Client: A cysteine followed by a run of glycines marks the site on my target, the DSP-PTPase phosphatase fused to NAD+ Kinase domain-containing protein from unclassified Acidobacteriota.

The target sequence: MRMRASIAALLAIAGLDVVATAQQITKEPIPGIVNFARLETTVACGGSIKPEAIPELKQRGFKAIFDLQLPDERTANIDGEAAAAKAAGINFIHVPFTPTSPDTSSVDKFLSEIRKPANEPAFIHCGGGNRAAGFWFIKRVVVDKWDSDRALKEAEGLGLATAPDAPMRKFVLEYVEKHKQAG

The starting 93-residue minibinder: SEALEDVMAYLLRRYPDDFQEYFQRNDDSFEEVLERARDIAKEEAAGYDEEERVDYALNYLADVYGLDPRRDRVDSLMRDDRLRSLMRALIRS

This is the structural model for those sequences.
Amino acid sequence: MRMRASIAALLAIAGLDVVATAQQITKEPIPGIVNFARLETTVACGGSIKPEAIPELKQRGFKAIFDLQLPDERTANIDGEAAAAKAAGINFIHVPFTPTSPDTSSVDKFLSEIRKPANEPAFIHCGGGNRAAGFWFIKRVVVDKWDSDRALKEAEGLGLATAPDAPMRKFVLEYVEKHKQAG
Amino acid sequence: SEALEDVMAYLLRRYPDDFQEYFQRNDDSFEEVLERARDIAKEEAAGYDEEERVDYALNYLADVYGLDPRRDRVDSLMRDDRLRSLMRALIRS
């Protein structure tokens, strides 16, 4: 007499409950990319990138790069990044942004470009990944019409700072409150 | 741990206007942000020279705390030899 058949039936029931809700965020070190975090096949966020890492993004299937860095950031190389993206056949969209002097025209350009199927999957990056995750939060609420709490939890997993008064977190919460009705 | 506390103490003493508010009001501990900066430099920037790894760690801190990269403050932080020495010790730990 062996009890192994009863254990298999219980495991099958438990598996159904787990499948219902989770989108997986994976964090994998990639040389030349700071703080890389990928949401399945939809998007990845990160910080500073060296142009030499862009062929790896191509091999991983990324169609677009959104660079949020200001041109005079210490780790920014906008021209080198754009040239490497062009060489790899990846769309390059520069949308410079900082939460302490916000340029909402960069948010508008991001929202316009991120909607395009030709730009999916996208890699969105800044200096440390925090601003990139904030832009994705805005997209989820304004474009995808997600509940803010759900979108915020996802963005935190992608690298958005969790501190209540962190500048990017504060900016994006205020932004979506003002712009939820745009769609 | 001692290296991490040395960096925290230095940042709060030398750059209080940039970090004091976050240390006092953050749900994330300042310690957790510094641990993430260390891990970025040790693991994600592995294979680069040590000064470049320090640059990645400091850039992460500036980004998380919303320091305007166009201000002289960020340039001063990135070129602060004492801070860079403390960050090297943290990365080596």
């Amino acid at each position: 007499m062996r009890m192994r058949a009863s254990i298999a039936a219980l495991l099958a029931i438990a598996g159904l409950d787990v499948v219902a809700t989770a989108q997986q965020i994976t964090k994998e070190p990639i040389p030349g990319i700071v703080n890389f975090a990928r949401l399945e096949t939809t998007v990845a966020c990160g910080g500073s990138i060296k142009p030499e890492a862009i062929p790896e993004l191509k091999q991983r299937g990324f169609k677009a790069i959104f660079d949020l860095q200001l041109p005079d950031e210490r780790t920014a190389n906008i021209d080198g990044e754009a040239a490497a993206a062009k060489a790899a056949g990846i769309n390059f969209i520069h949308v410079p942004f900082t939460p302490t002097s916000p340029d909402t025209s960069s948010v508008d350009k991001f929202l316009s470009e991120i909607r395009k199927p030709a730009n999916e999957p996208a890699f969105i990056h800044c200096g440390g990944g925090n601003r990139a995750a904030g832009f994705w939060f805005i997209k989820r609420v304004v474009v995808d019409k997600w509940d803010s709490d759900r979108a915020l939890k996802e963005a935190e997993g992608l690298g958005l700072a969790t501190a209540p008064d962190a500048p990017m977190r504060k900016f994006v919460l205020e932004y979506v409150e003002k712009h939820k009705q745009a769609g | 741990s001692e290296a991490l506390e040395d960096v925290m103490a230095y940042l709060l003493r030398r750059y209080p206007d940039d970090f004091q508010e976050y240390f006092q009001r953050n749900d994330d501990s300042f310690e957790e942000v510094l641990e993430r900066a260390r891990d970025i430099a040790k693991e994600e920037a592995a294979g680069y020279d040590e000064e470049e790894r320090v640059d990645y760690a400091l850039n992460y801190l500036a980004d998380v705390y919303g320091l305007d990269p166009r201000r002289d403050r960020v340039d001063s932080l990135m070129r602060d030899d004492r801070l860079r020495s403390l960050m090297r010790a943290l990365i080596r730990s």

Consultant: Structures and outcomes here are computed rather than measured, with each effect drawn from comparing predicted interfaces. Every mutant is a binder substitution, made on the best design so far and judged against it.

Client: What's the binding verdict on Y48->R?

Consultant: Unfavorable: weaker predicted binding. In a binder loop, Y48 rests against target P31, G32 and K50 and hydrogen-bonds to the G32 backbone. The arginine mutant cannot be placed reliably, perhaps because it trades a fitted ring for a positive charge beside K50.

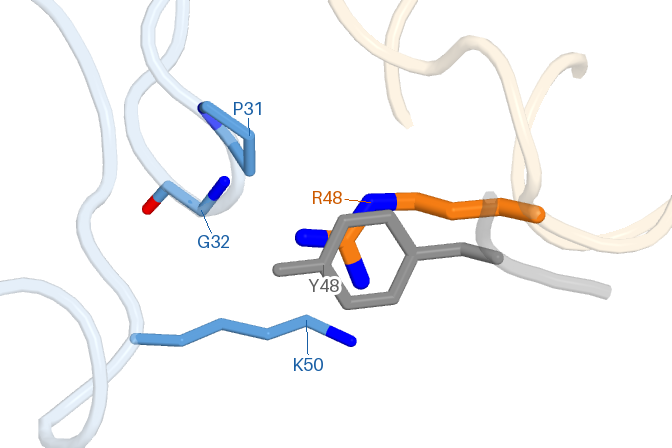
Y48->R, with the old side chain gray, the new one orange, and target P31, G32 and K50 blue. Each close-up shows one of several predicted models, with close polar atoms joined by dashes; the text follows the consensus of the predictions, so the two can differ.

Client: Weaker or stronger with Y60->S?

Consultant: Weaker, by prediction. Y60, on binder helix 4, lies against target G128, and with serine the binding arrangement becomes uncertain. Glycine leaves backbone exposed, which a broad ring probably covers better.

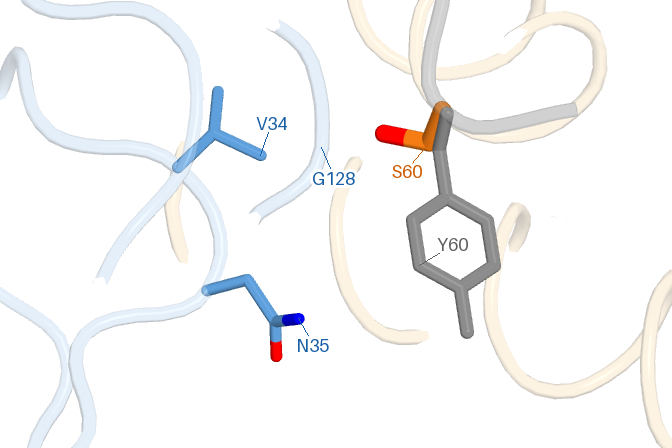
Y60->S, overlaid on the earlier design's pose, with target V34, N35 and G128.

Client: Any binding penalty from I40->K?

Consultant: Yes, a predicted penalty. I40, on binder helix 3, touches target V34 and N35, whereas the lysine mutant has no dependable placement. A charge may be unwelcome against the nonpolar valine.

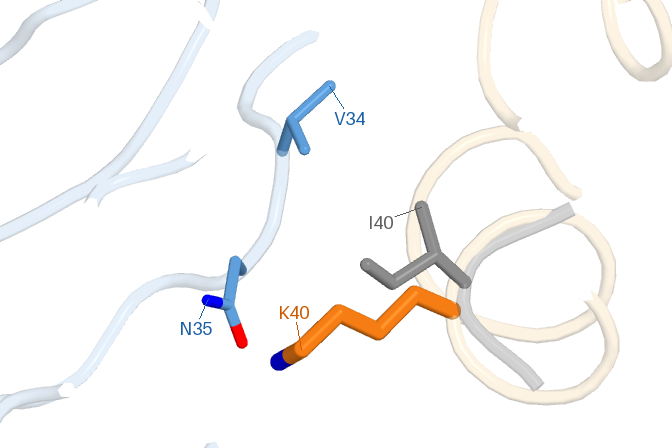
I40->K, overlaid on the earlier design's pose, with target V34 and N35.

Client: Is the E44->Y mutant a better binder than the best design so far?

Consultant: Yes, it is predicted to be far better, and it carries forward. On helix 3, E44 touches target P29 and N35 and bonds to the N35 backbone. Tyrosine spreads over target K27, E28 and P29 and bonds to N35 backbone to backbone. Binder A46 gains a similar bond to target G32, though binder R36 and D63 lose contacts. The benefit may come from this reseated backbone more than from the ring.

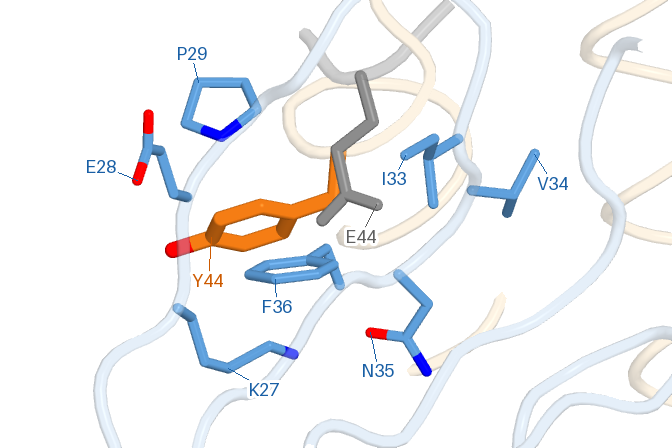
E44->Y beside target K27, E28, P29 and N35.

Client: What's the verdict on E52->D?

Consultant: Unfavorable: binding is expected to weaken. E52, on helix 4, forms a salt bridge with target K50. Aspartate keeps the charge but only grazes the lysine, so reach seems to matter.

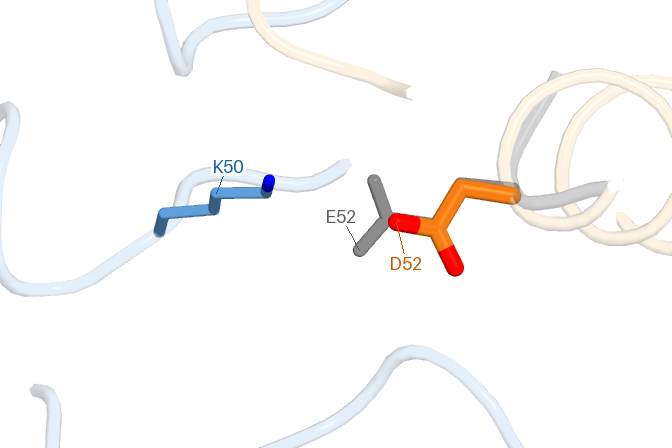
E52->D beside target K50.

Client: Weaker or stronger with Y48->V?

Consultant: Much weaker, as modelled. The loop tyrosine bonds to the target's G32 backbone and lies against G32, V34 and K50. Valine hardly reaches K50, and binder Y44 loses its packing too. Like arginine, it apparently cannot fill the ring's place.

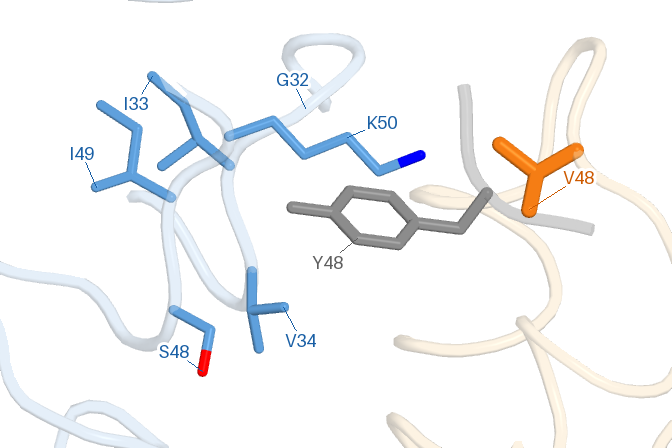
Y48->V among target G32, V34, S48 and K50.

Client: Any penalty from G47->W?

Consultant: Yes, a large predicted one. This loop glycine makes a backbone hydrogen bond to target K50. Tryptophan leans on target P31 instead, while binder Y44 loses its contacts with target K27, E28 and N35. Other contacts appear, but the bulk probably distorts the loop's fit.

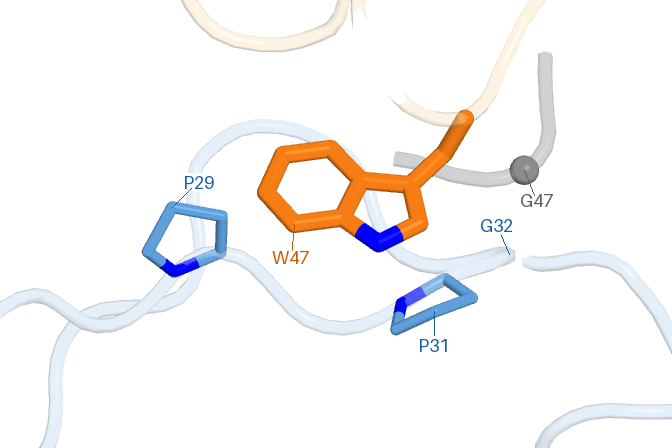
G47->W near target P29, P31 and G32.

Client: Does E21->A make a better binder?

Consultant: No, the two are predicted to be on par. In the best design so far, this helix 2 glutamate has no lasting target contact, and alanine adds none. Ties are not carried forward.

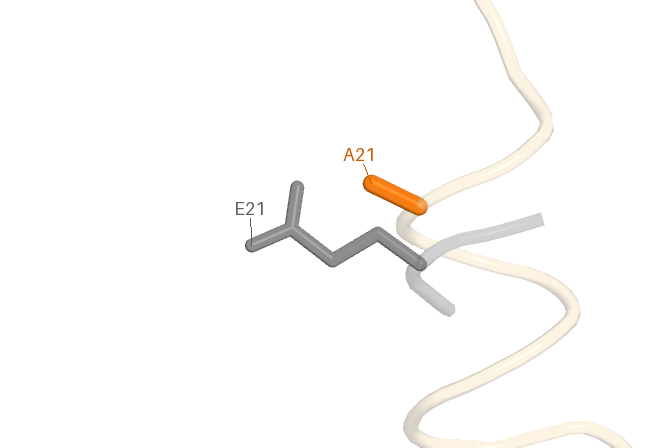
E21->A, with no target residue near enough to draw.

Client: What's the verdict on Y56->V?

Consultant: Favorable: stronger predicted binding, so it is kept. On helix 4, tyrosine touches target V34, S48 and T75, while valine retains only V34. Binder N59 gains a hydrogen bond to T75, suggesting that the smaller side chain lets its neighbor settle in.

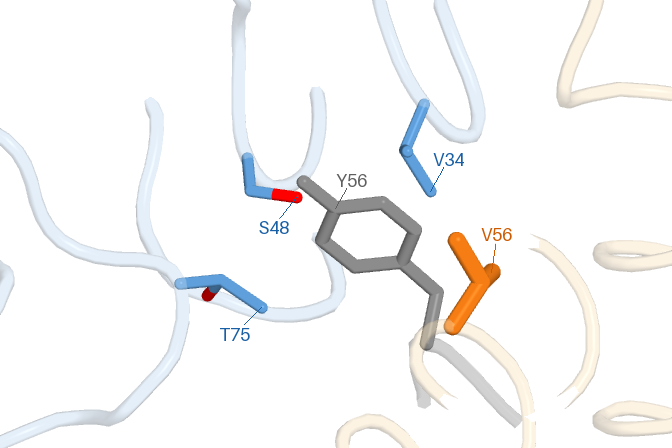
Y56->V with target V34, S48 and T75.

Client: Weaker or stronger with Y44->G?

Consultant: Neither, by prediction, so Y44 stays. Glycine gives up the packing against target K27, E28 and P29 but preserves the backbone bond to N35. With binder V56 present, the ring appears dispensable.

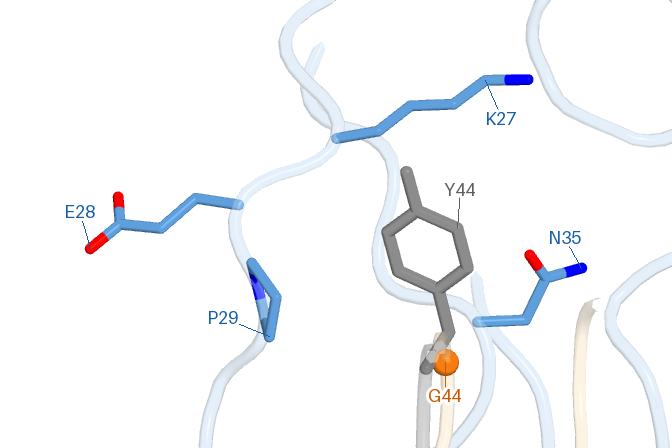
Y44->G with target K27, E28, P29 and N35.

Client: Any penalty from L4->W?

Consultant: None predicted, and no bonus either. Neither side chain at this helix 1 position holds a target contact, and the contacts gained elsewhere bring no evident benefit.

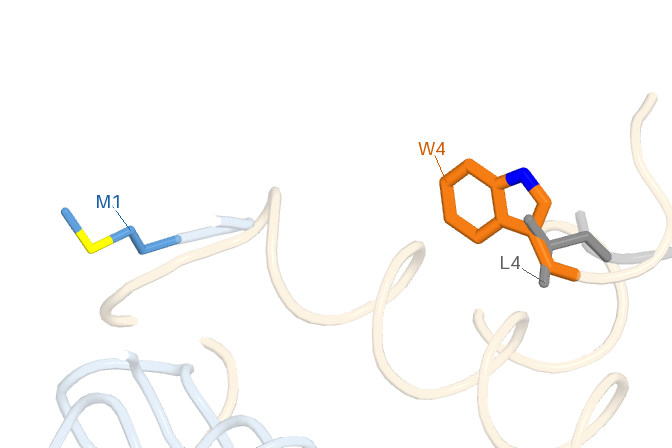
L4->W with target M1.

Client: Does G66->N improve on the best design so far?

Consultant: No, their computed binding is on par. The loop glycine's backbone bonds to target T100. Asparagine bonds to target T98 and T100 and touches P99 and P167, but binder G47, Y48 and N59 each lose a hydrogen bond. The gains and losses may cancel.

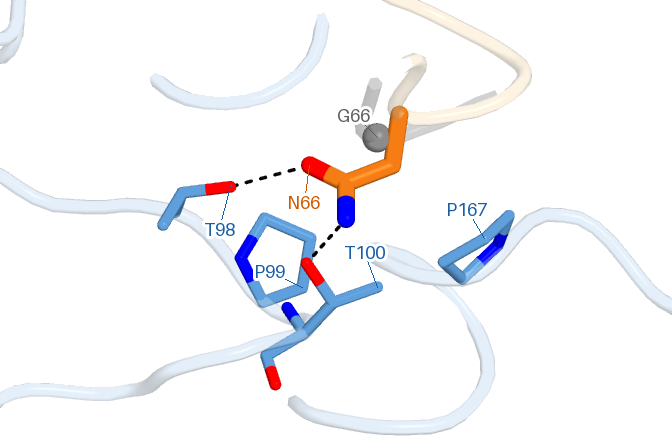
G66->N among target T98, P99, T100 and P167.

Client: What's the verdict on N59->H?

Consultant: Unfavorable: weaker modelled binding. From helix 4, N59 hydrogen-bonds to target T75 and the G127 backbone. Histidine still touches T75 but makes neither bond, probably because its ring positions the polar atoms differently.

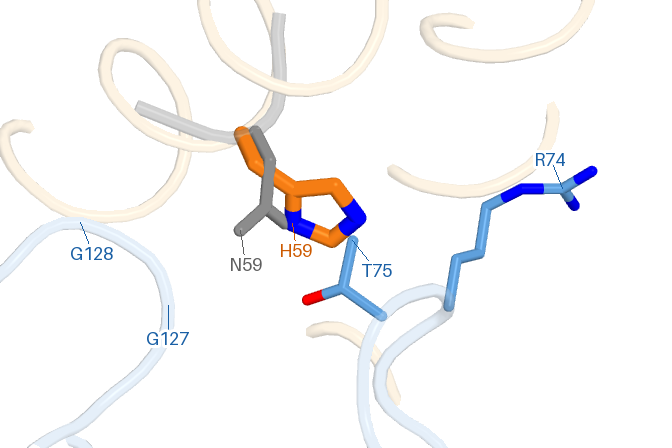
N59->H with target R74, T75, G127 and G128.

Client: Weaker or stronger with D63->V?

Consultant: Far weaker, by prediction. D63, on helix 4, meets the loop following the target's cysteine, C126, bonding to the G128 backbone and forming a salt bridge with R131. The valine mutant has no trustworthy bound arrangement. Such loops typically hold phosphate, and a carboxylate plausibly stands in for it as valine cannot.

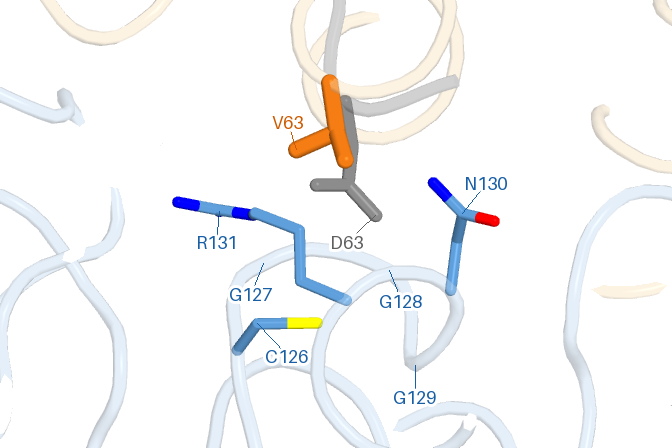
D63->V, overlaid on the earlier design's pose, with target C126 through R131.

Client: Any penalty from D28->E?

Consultant: None is expected, nor any bonus. At this stage neither acid in this binder loop keeps hold of the target, so the extra length seems to offer nothing.

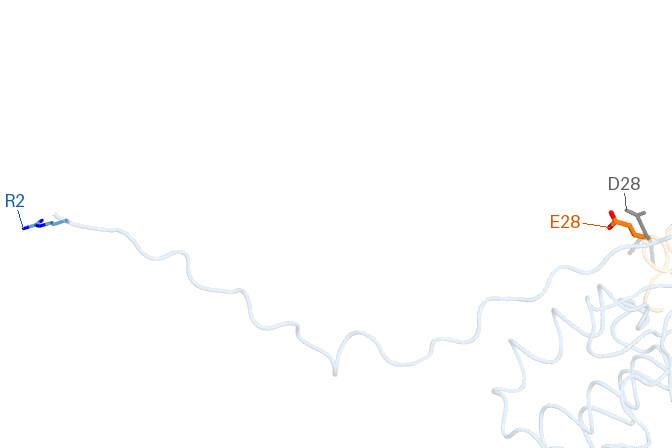
D28->E with target R2.

Client: Is the Y44->E mutant a better binder?

Consultant: No, they are predicted to be level, and Y44 remains. Glutamate loses the ring's packing but, like glycine, keeps the backbone bond to target N35. Undoing a large earlier gain thus costs little, perhaps because binder V56 now supports the same seating.

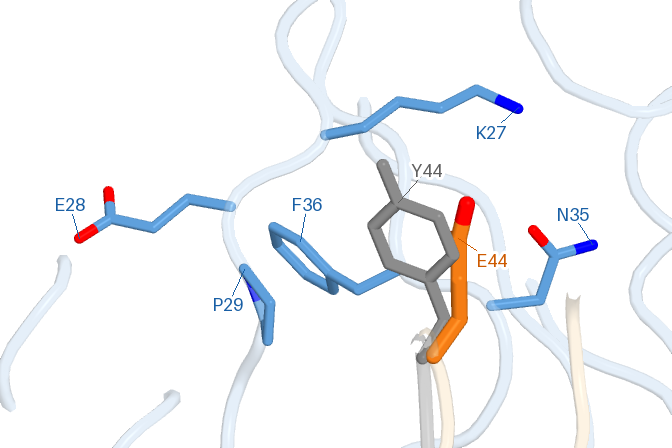
Y44->E with target K27, E28, P29 and N35.

Client: What's the verdict on V33->P?

Consultant: Indifferent: no real change in predicted binding. V33, on helix 3, only brushes target A163, and proline makes no lasting contact. Proline often disrupts helices, but seems tolerated here.

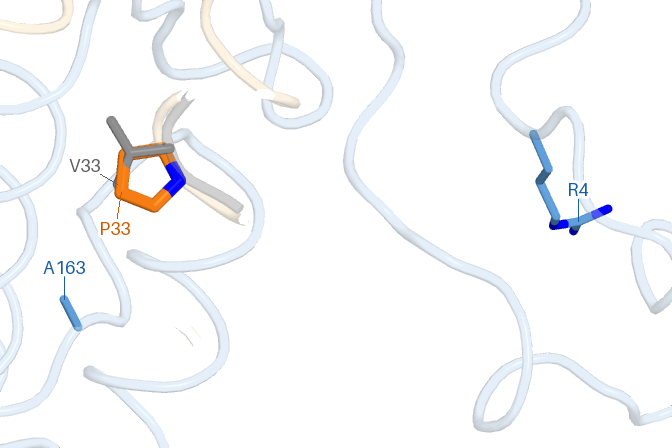
V33->P with target R4 and A163.

Client: Weaker or stronger with D75->A?

Consultant: Stronger, as modelled, and it is kept. On helix 5, D75 forms a salt bridge with target R74, while alanine has no stable contact, so the local change does not explain the result. The benefit may be indirect: binder D55 now packs against R74, and binder Y48 bonds to the target's S48 backbone.

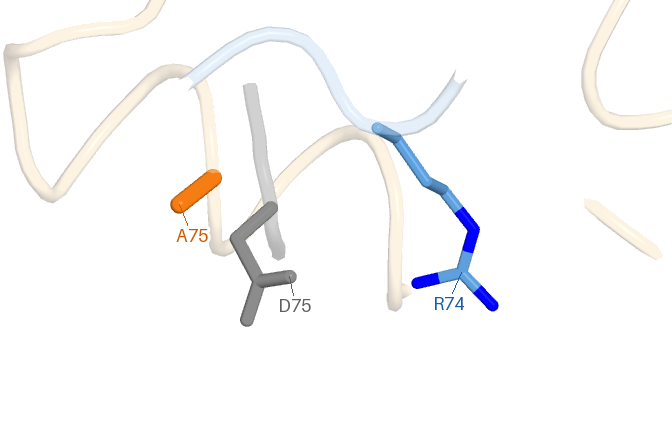
D75->A beside target R74.

Client: Which design is best overall?

Consultant: The one combining E44->Y, Y56->V and D75->A. Its interface is confidently modelled, and its predicted binding is far better than the start's.

Its sequence: SEALEDVMAYLLRRYPDDFQEYFQRNDDSFEEVLERARDIAKEYAAGYDEEERVDVALNYLADVYGLDPRRDRVASLMRDDRLRSLMRALIRS

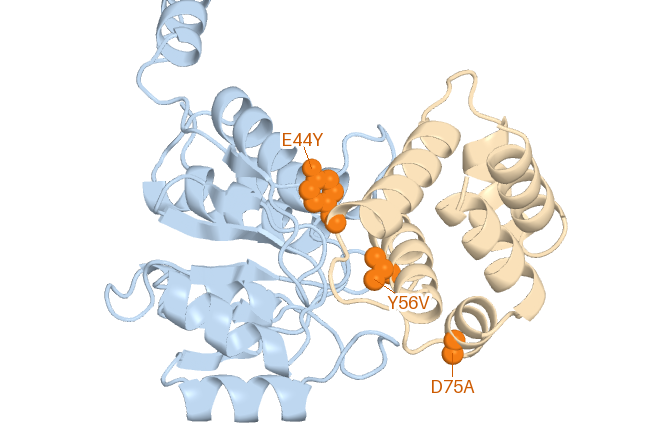
The final complex, with the target pale blue, the binder pale orange, and side chains that differ from the start as orange spheres.

Client: What does this target want from a binder?

Consultant: On binder helix 4, the predictions favor an acid at 63 facing target R131, an aromatic ring at 60 over target G128, asparagine at 59 bonding to target T75, and glutamate at 52, long enough to reach target K50. At 56, compact valine is preferred to tyrosine against target V34.

They also favor nonpolar I40 and a binder loop that keeps G47 small and Y48 aromatic beside target G32 and K50. Binder position 44 supplies a backbone bond and accepts tyrosine, glycine or glutamate once V56 is present. At binder 75, alanine is preferred despite the lost salt bridge.

The changes to avoid, by these predictions, are positive charge at binder 40 or 48, bulk at 47, histidine at 59, shorter side chains at 48, 52 or 60, and loss of the acid at 63.